The starting design is a nanobody modelled against an ACT domain-containing protein from Acuticoccus sediminis.

Target sequence: MNIIRFLSQDPTDDVMKVLGCLRRMNFALHDLTVTPGGGGRFRVRLEYEPDGILSADTFVARVATFHGIESVAASVVGSEEATLVAAPACGMAATARGAARGG

Starting nanobody: EVQLVESGGGLVQAGGSLRLSCAASGFSISNTVAYWYRQAPGKEREWVAAIDFDGYTNYADSVKGRFTISRDNSKNTVYLQMNSLKPEDTAVYYCNVLRPVGRGEYEYYWGQGTQVTVSS

Folding the sequences together gives this model.
Amino acid sequence: MNIIRFLSQDPTDDVMKVLGCLRRMNFALHDLTVTPGGGGRFRVRLEYEPDGILSADTFVARVATFHGIESVAASVVGSEEATLVAAPACGMAATARGAARGG
Amino acid sequence: EVQLVESGGGLVQAGGSLRLSCAASGFSISNTVAYWYRQAPGKEREWVAAIDFDGYTNYADSVKGRFTISRDNSKNTVYLQMNSLKPEDTAVYYCNVLRPVGRGEYEYYWGQGTQVTVSS
Repeated sequence: MNIIRFLSQDPTDDVMKVLGCLRRMNFALHDLTVTPGGGGRFRVRLEYEPDGILSADTFVARVATFHGIESVAASVVGSEEATLVAAPACGMAATARGAARGG
Repeated sequence: EVQLVESGGGLVQAGGSLRLSCAASGFSISNTVAYWYRQAPGKEREWVAAIDFDGYTNYADSVKGRFTISRDNSKNTVYLQMNSLKPEDTAVYYCNVLRPVGRGEYEYYWGQGTQVTVSS
């Protein structure tokens, strides 16, 4: 069981795009939660099962290309959730990139 | 060590073209998602384009049909071809890369930016 997490300012549009991607890859949806995260953003968490033909990495990368999707993280159920070290994709609320080892 | 360096910015007349480059060092871009963002004076940073490691692309509506994001993994470089430039495209353009670092963990890296100025 795989998990993807991200931040969204417009979860209706963003969740719709992500579910469309999930369906096109024929991945099974297990759980979807959307909770307020402050700063005009919502935390989105989606549990899914890959179909074995396409990788979870491909799904995560594809979702990361969608406008409005920020702070993408991925994990598997039963492991600690990954923490992103870099800025969200949009807005000035992004985490400082210099730590993403720029300087 | 890890660095993204944008280049190719400059002054251009409306209707002209520019090609931006984002050269990565200290890591390979071959398994990354790459982005271009821009920030005009007095405005918030705006997403422009994205490309995944399989070449799938997405664009902001304001640039669709005029801008093309691409990647050359052999040169470890991401590009933004900007055609039919408008004064509204004037901004500092930033390269951004999302890199998998193992076990479902991801890191974002940002460049320092390159100025694009489109005169009317």

Residues are numbered sequentially along each chain, without an antibody numbering scheme. All structures and effects on binding described here come from computation, not experiment.

The nanobody sits against a target helix that includes D57 through T65. From CDR1, V33 touches target A61 and A64, and Y35 hydrogen-bonds to the A64 backbone. In CDR2, D52 and D54 form salt bridges with target R62, Y56 lies against that arginine, F53 covers target D57, T58 and A61, and A50 and N58 meet target T65. CDR3 reaches beyond the helix: G104 makes a backbone hydrogen bond with target A74, while Y106, E107 and Y108 add side-chain contacts.

Each design below carries one or two replacements and is compared with the parent, the best design up to that point.

## Design 1: Y108F

With Y108F in CDR3, predicted affinity falls sharply. The parent's tyrosine rests against target S71 and A87. Phenylalanine keeps the ring and drops only the hydroxyl, yet the complex can no longer be modelled reliably, which suggests that a polar group is useful here.

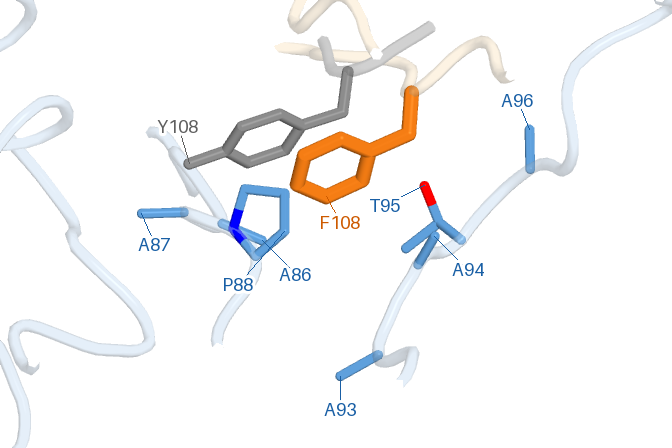
Y108F near target A86, A87 and P88, with the old side chain in gray, the new one in orange and target residues in blue. In every panel, a dashed line is a polar contact in that particular model; the text goes by what most predictions agree on, which may be fewer bonds.

## Design 2: Y108V

Y108V also brings a large fall in predicted affinity. Valine is short, branched and nonpolar, so it offers neither the reach nor the polar tip of the tyrosine beside target S71 and A87. No dependable binding mode emerges to show which matters more.

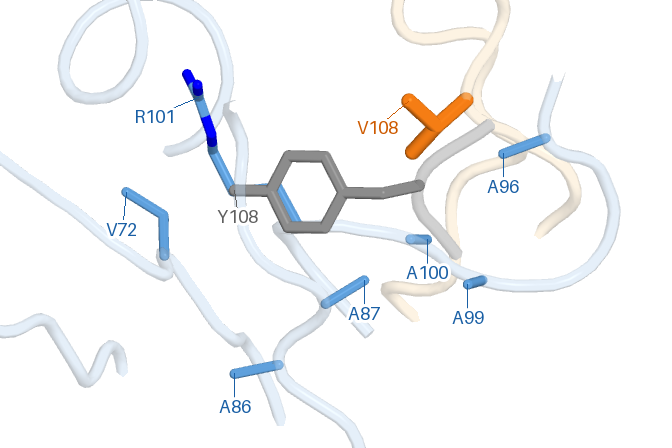
Y108V with target V72, A86 and A87.

## Design 3: D52N and Y108L

When D52N in CDR2 is paired with Y108L, predicted affinity falls steeply. Asparagine removes the charge that binder D52 directs at target R62, and leucine is another purely hydrophobic residue at 108. The nanobody's placement becomes uncertain, and the two effects cannot be separated.

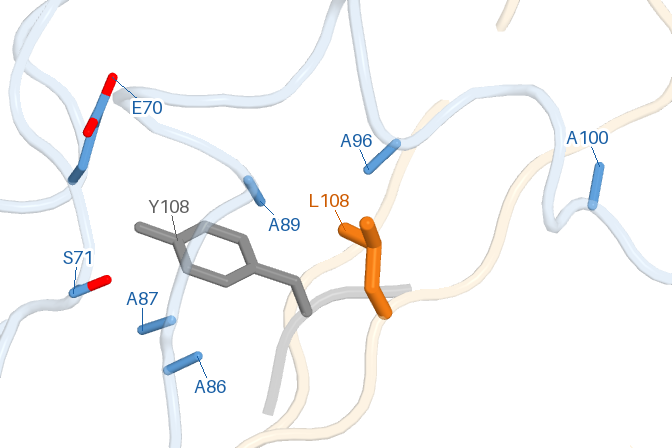
Y108L with target E70, S71, A86 and A87.

## Design 4: V33T and Y56F

Predicted affinity rises with V33T in CDR1 and Y56F in CDR2. Threonine has much the same shape as valine but adds a hydroxyl: it hydrogen-bonds to the backbone of target A61, still touches A64 and now reaches T65. F56 lies against target R62 as the tyrosine did.

The nanobody settles a little differently, and its N58 loses a hydrogen bond to the target T65 backbone. The new bond from T33 is a plausible source of the gain, though neither replacement is tested alone. Both carry forward into the new parent.

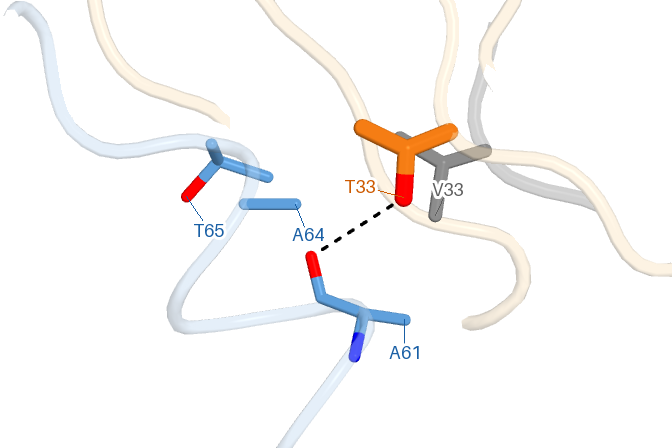
V33T with target A61, A64 and T65.

## Design 5: G104R

G104R, in CDR3, makes predicted affinity fall a long way. The glycine pairs its backbone with that of target A74, in a strand. A long side chain may crowd this close approach or restrict the loop's shape, but the resulting model is too uncertain to tell.

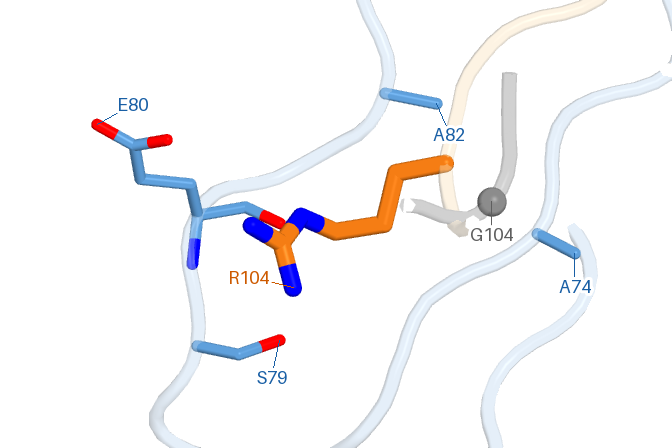
G104R with target A74, S79, E80 and A82.

## Design 6: Y108H

With Y108H, predicted affinity rises. In this parent the tyrosine only grazes target I69, E70 and S71, and histidine has no consistent partner on the target. The nanobody moves, however, and its N58 regains the hydrogen bond to the target T65 backbone.

The benefit therefore seems indirect. A compact polar ring may suit this peripheral spot better than either the bulkier tyrosine or the nonpolar residues tried on the starting design. H108 joins the parent.

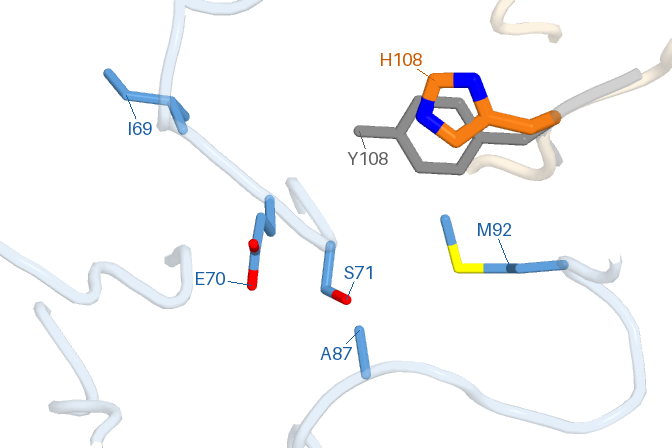
Y108H with target I69, E70 and S71.

## Design 7: D52S

For D52S, predicted affinity rises again. Serine gives up the salt bridge to target R62 but stays in contact with both A61 and R62. Nearby, binder D54 gains contact with target T58 and binder F56 with target T65, while the bond from binder N58 to the T65 backbone is lost.

A smaller residue probably lets CDR2 nestle closer to the helix, with D54 still there to balance the arginine's charge. A salt bridge, then, need not be the best use of a position. This design becomes the parent.

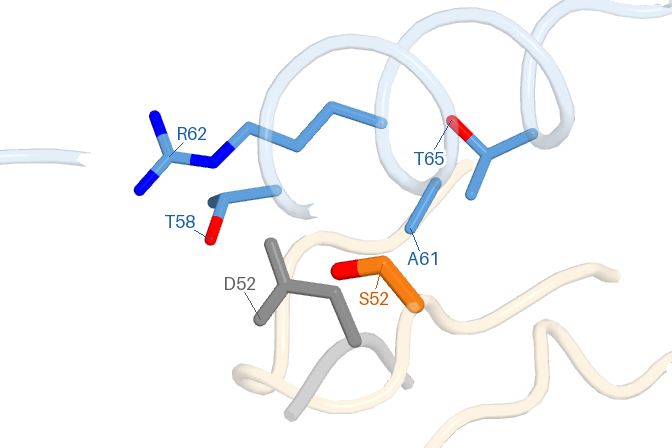
D52S with target T58, A61, R62 and T65.

## Design 8: L98I and Y109K

The CDR3 pair L98I and Y109K sends predicted affinity into a steep fall. Binder L98 only skims target A64, whereas isoleucine lies against target V85, A86 and A87. Position 109 remains marginal with either residue.

In the altered arrangement, binder H108 gains a hydrogen bond to the target A86 backbone, but T33 loses contact with target T65 and G104 loses its bond to target A74. The new contacts appear to be a poor trade for the old ones.

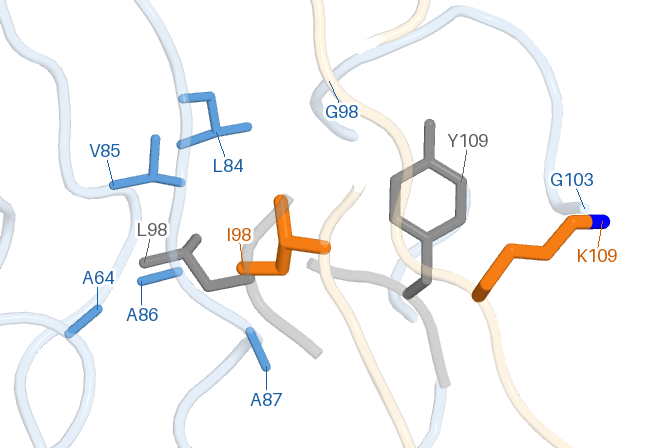
L98I and Y109K with target A64, V85, A86, A87, G98 and G103.

## Design 9: N58D and H108R

Predicted affinity falls markedly under N58D and H108R. The parent's N58 hydrogen-bonds to target T65 and touches F66; aspartate, which is charged and lacks the amide donor, only brushes this region. R108 makes faint contact with target G98 and A100. The lost bond is a likely cost, although the arginine may contribute.

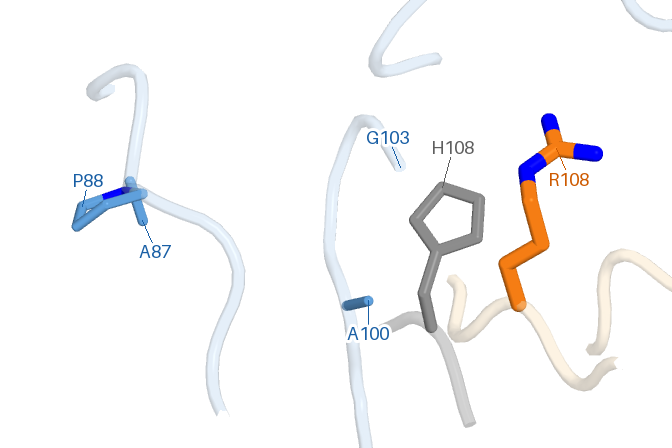
H108R with target A87, P88, A100 and G103.

## Design 10: S52Y and E105N

Combining S52Y with E105N in CDR3 produces a large fall in predicted affinity, and no trustworthy model of the complex. Serine fits close against target A61 and R62, where a tyrosine ring may lack room. Binder E105 hardly reaches target A82, so crowding at 52 is the more obvious suspect, though it is not isolated.

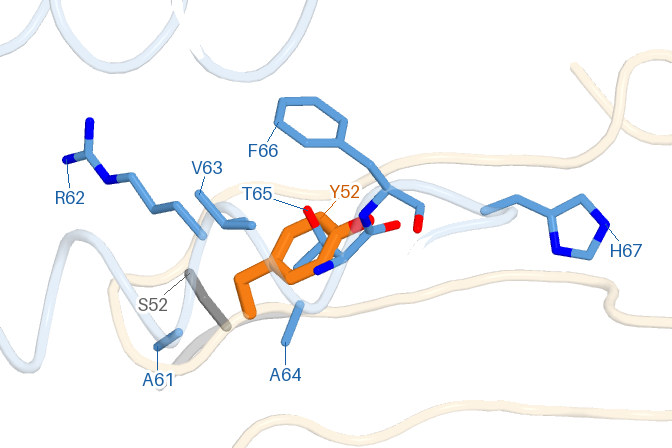
S52Y laid onto the parent's pose, with target A61, R62 and T65.

## Design 11: R99P

After R99P in CDR3, predicted affinity falls heavily. The arginine has no lasting target contact, and proline merely grazes target L84. The losses lie further along the loop: as the nanobody repositions, G104 lets go of target A74 and Y106 of target V60, while L98 picks up target A86. Proline's constrained backbone probably reshapes CDR3.

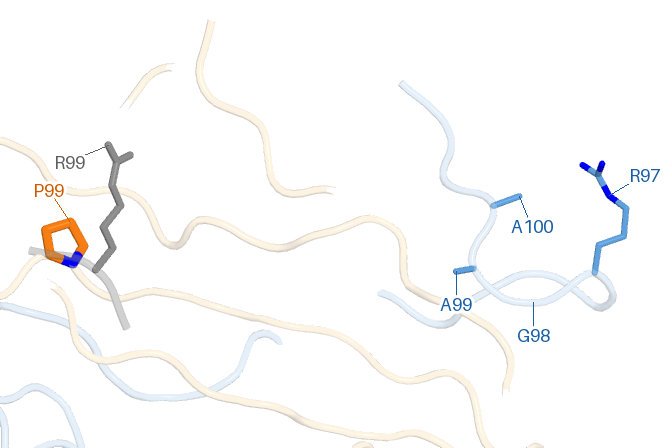
R99P with target R97, G98, A99 and A100.

## Design 12: N58M and H108Y

N58M together with H108Y makes predicted affinity fall far below the parent's, and the binding mode is unresolved. Methionine cannot reproduce the asparagine's hydrogen bond to target T65, and tyrosine undoes the replacement from design 6. Both could hurt, although earlier parents dock with Y108, which casts suspicion on the methionine.

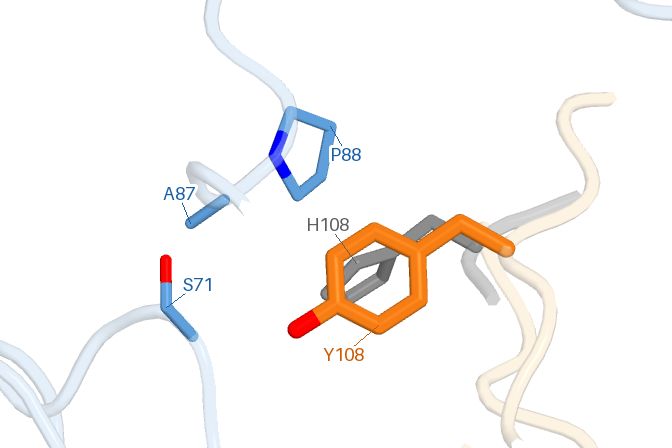
H108Y laid onto the parent's pose, with target S71, A87 and P88.

## Design 13: F56W

F56W leaves predicted affinity essentially unchanged. Phenylalanine lies against target R62, T65 and F66. With some adjustment of the nanobody, tryptophan keeps R62 and T65 and exchanges F66 for R24. Flat aromatic rings sit well against arginine, and the larger one seems to fit without adding anything. The parent keeps F56.

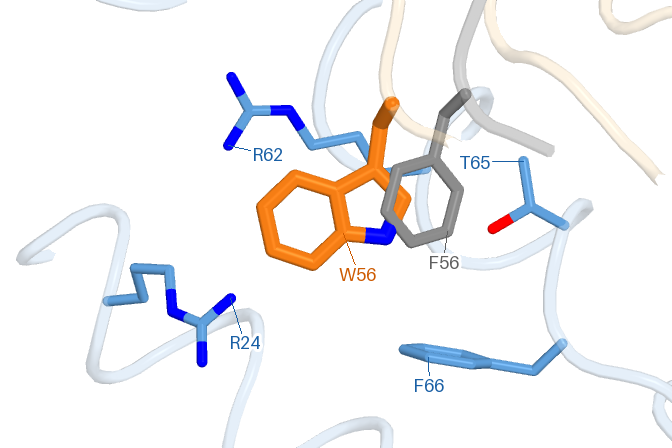
F56W with target R24, R62, T65 and F66.

## Design 14: G102L

Predicted affinity holds about level with G102L in CDR3. Neither glycine nor leucine engages the target consistently, although the nanobody's placement changes. This glycine evidently has room for a side chain, but the leucine finds no surface to bury and is not retained.

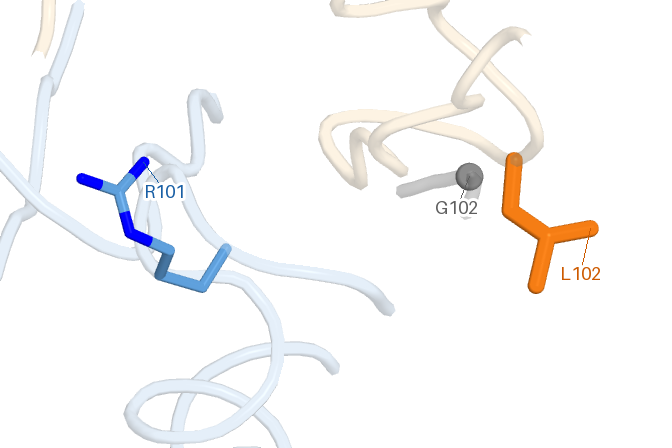
G102L with target R101.

## Design 15: D54Q

D54Q, in CDR2, causes a severe fall in predicted affinity. The aspartate touches target T58 and, since D52S, is the only residue forming a salt bridge with target R62. Glutamine is longer and neutral, and no convincing complex is found, suggesting that this remaining charge pair matters.

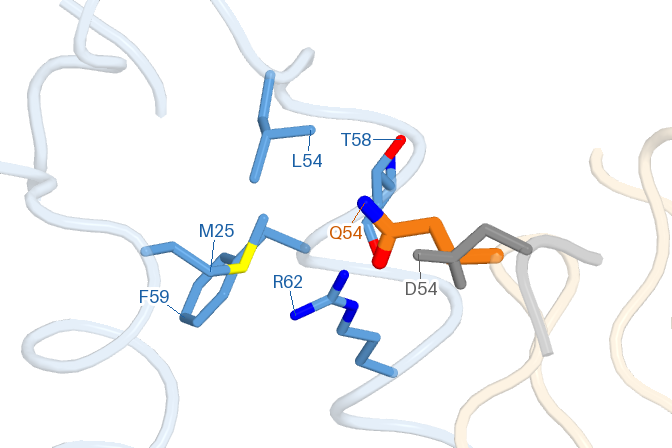
D54Q laid onto the parent's pose, with target T58, F59 and R62.

## Design 16: F56W and R99Q

With F56W and R99Q, predicted affinity neither rises nor falls appreciably. Tryptophan again meets target R24, R62 and T65, and binder D54 slips off target T58. Glutamine, like the arginine before it, stays clear of the target. Its tolerance supports the idea that the trouble with R99P comes from proline's backbone. Neither replacement is kept.

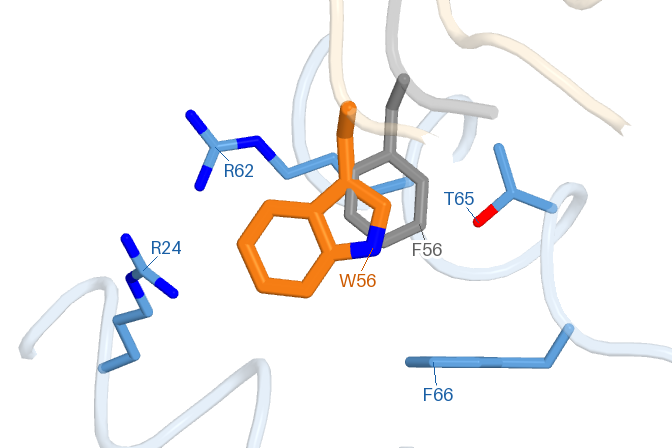
F56W with target R24, R62, T65 and F66.

## Design 17: F56D and N58D

Predicted affinity falls sharply when F56D accompanies N58D. Extra negative charge might seem suited to a site near target R62, but these replacements remove both the ring covering R62, T65 and F66 and the amide that bonds to T65. The model cannot place the nanobody with any certainty.

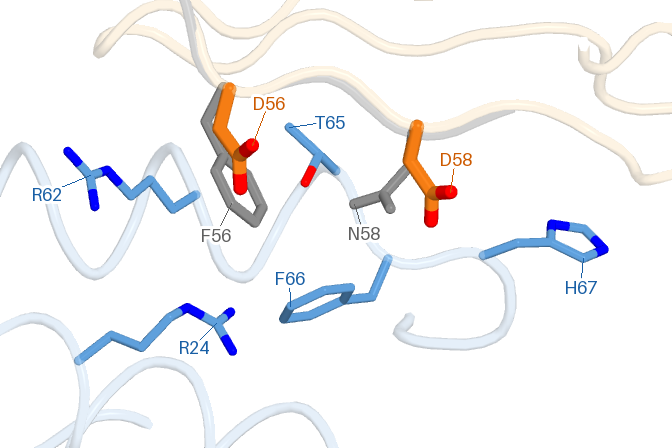
F56D and N58D laid onto the parent's pose, with target R24, R62, T65 and F66.

## Design 18: L98R

On making L98R, predicted affinity falls greatly and the docking becomes unreliable. The leucine's slight contact with target A64 does not explain so large an effect. Its shape may help support CDR3, which would also fit the fall in the design containing L98I.

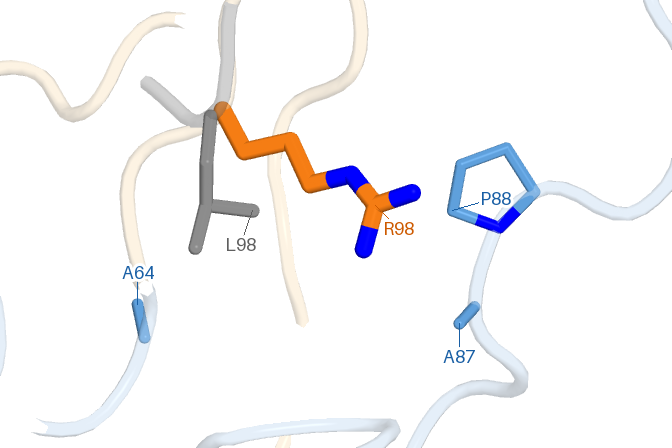
L98R laid onto the parent's pose, with target A64, A87 and P88.

## Design 19: A50G and F56D

The CDR2 replacements A50G and F56D bring a pronounced fall in predicted affinity. Without alanine's methyl group, position 50 scarcely reaches target T65. Aspartate at 56 touches target R62 but forms no salt bridge and abandons T65 and F66. The nanobody also moves, taking D54 away from target T58. Thinner coverage of the helix probably accounts for the result.

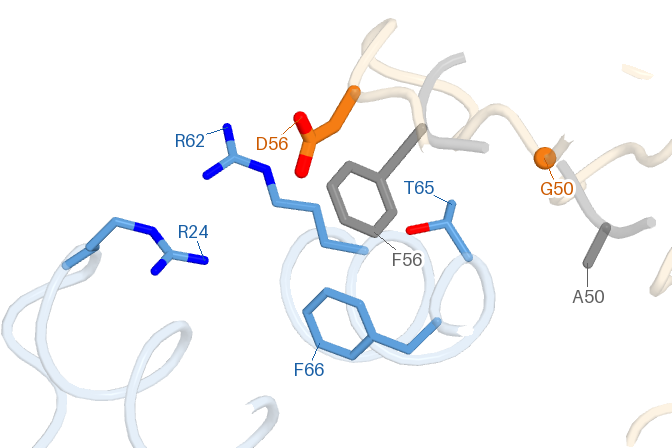
F56D and A50G with target R24, R62, T65 and F66.

## The final design and what the target wants

The best design overall is design 7, carrying V33T, D52S, Y56F and Y108H. Its predicted affinity is far above that of the starting nanobody, and its interface is modelled with confidence.

Final sequence: EVQLVESGGGLVQAGGSLRLSCAASGFSISNTTAYWYRQAPGKEREWVAAISFDGFTNYADSVKGRFTISRDNSKNTVYLQMNSLKPEDTAVYYCNVLRPVGRGEYEHYWGQGTQVTVSS

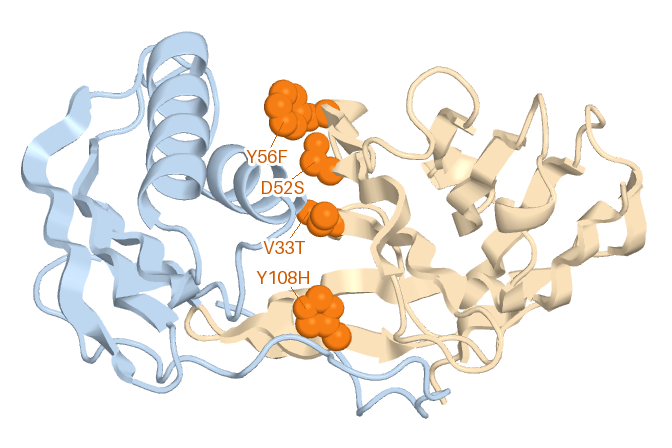
The whole final complex, with the target in pale blue, the binder in pale orange and the side chains that differ from the start as orange spheres.

The predictions favor a close fit along the target helix from D57 to T65. On the binder, that means hydroxyls at T33 and Y35 to bond with the backbone of target A61 and A64, small residues at 50 and 52, and F53 lying over the helix. Target R62 is best served by an aspartate at binder 54 and an aromatic ring at 56, where phenylalanine and tryptophan do about equally well. Asparagine at 58 supplies a hydrogen bond to target T65.

In CDR3, the predictions favor keeping G104 paired with target A74, Y106 against target V60, leucine at 98 and histidine at 108. Framework residues R45, W47 and W110 complete the interface at target G91, H67 and A94.

The changes to avoid are proline at 99, arginine at 98 or 104, phenylalanine or valine at 108, and loss of the aspartate at 54. Bulk at 52, aspartate at 56 and replacement of N58 also look unfavorable, though they appear only in paired replacements. Throughout, the models tend to reward a better fit on the helix over new contacts with the target's alanine-rich tail.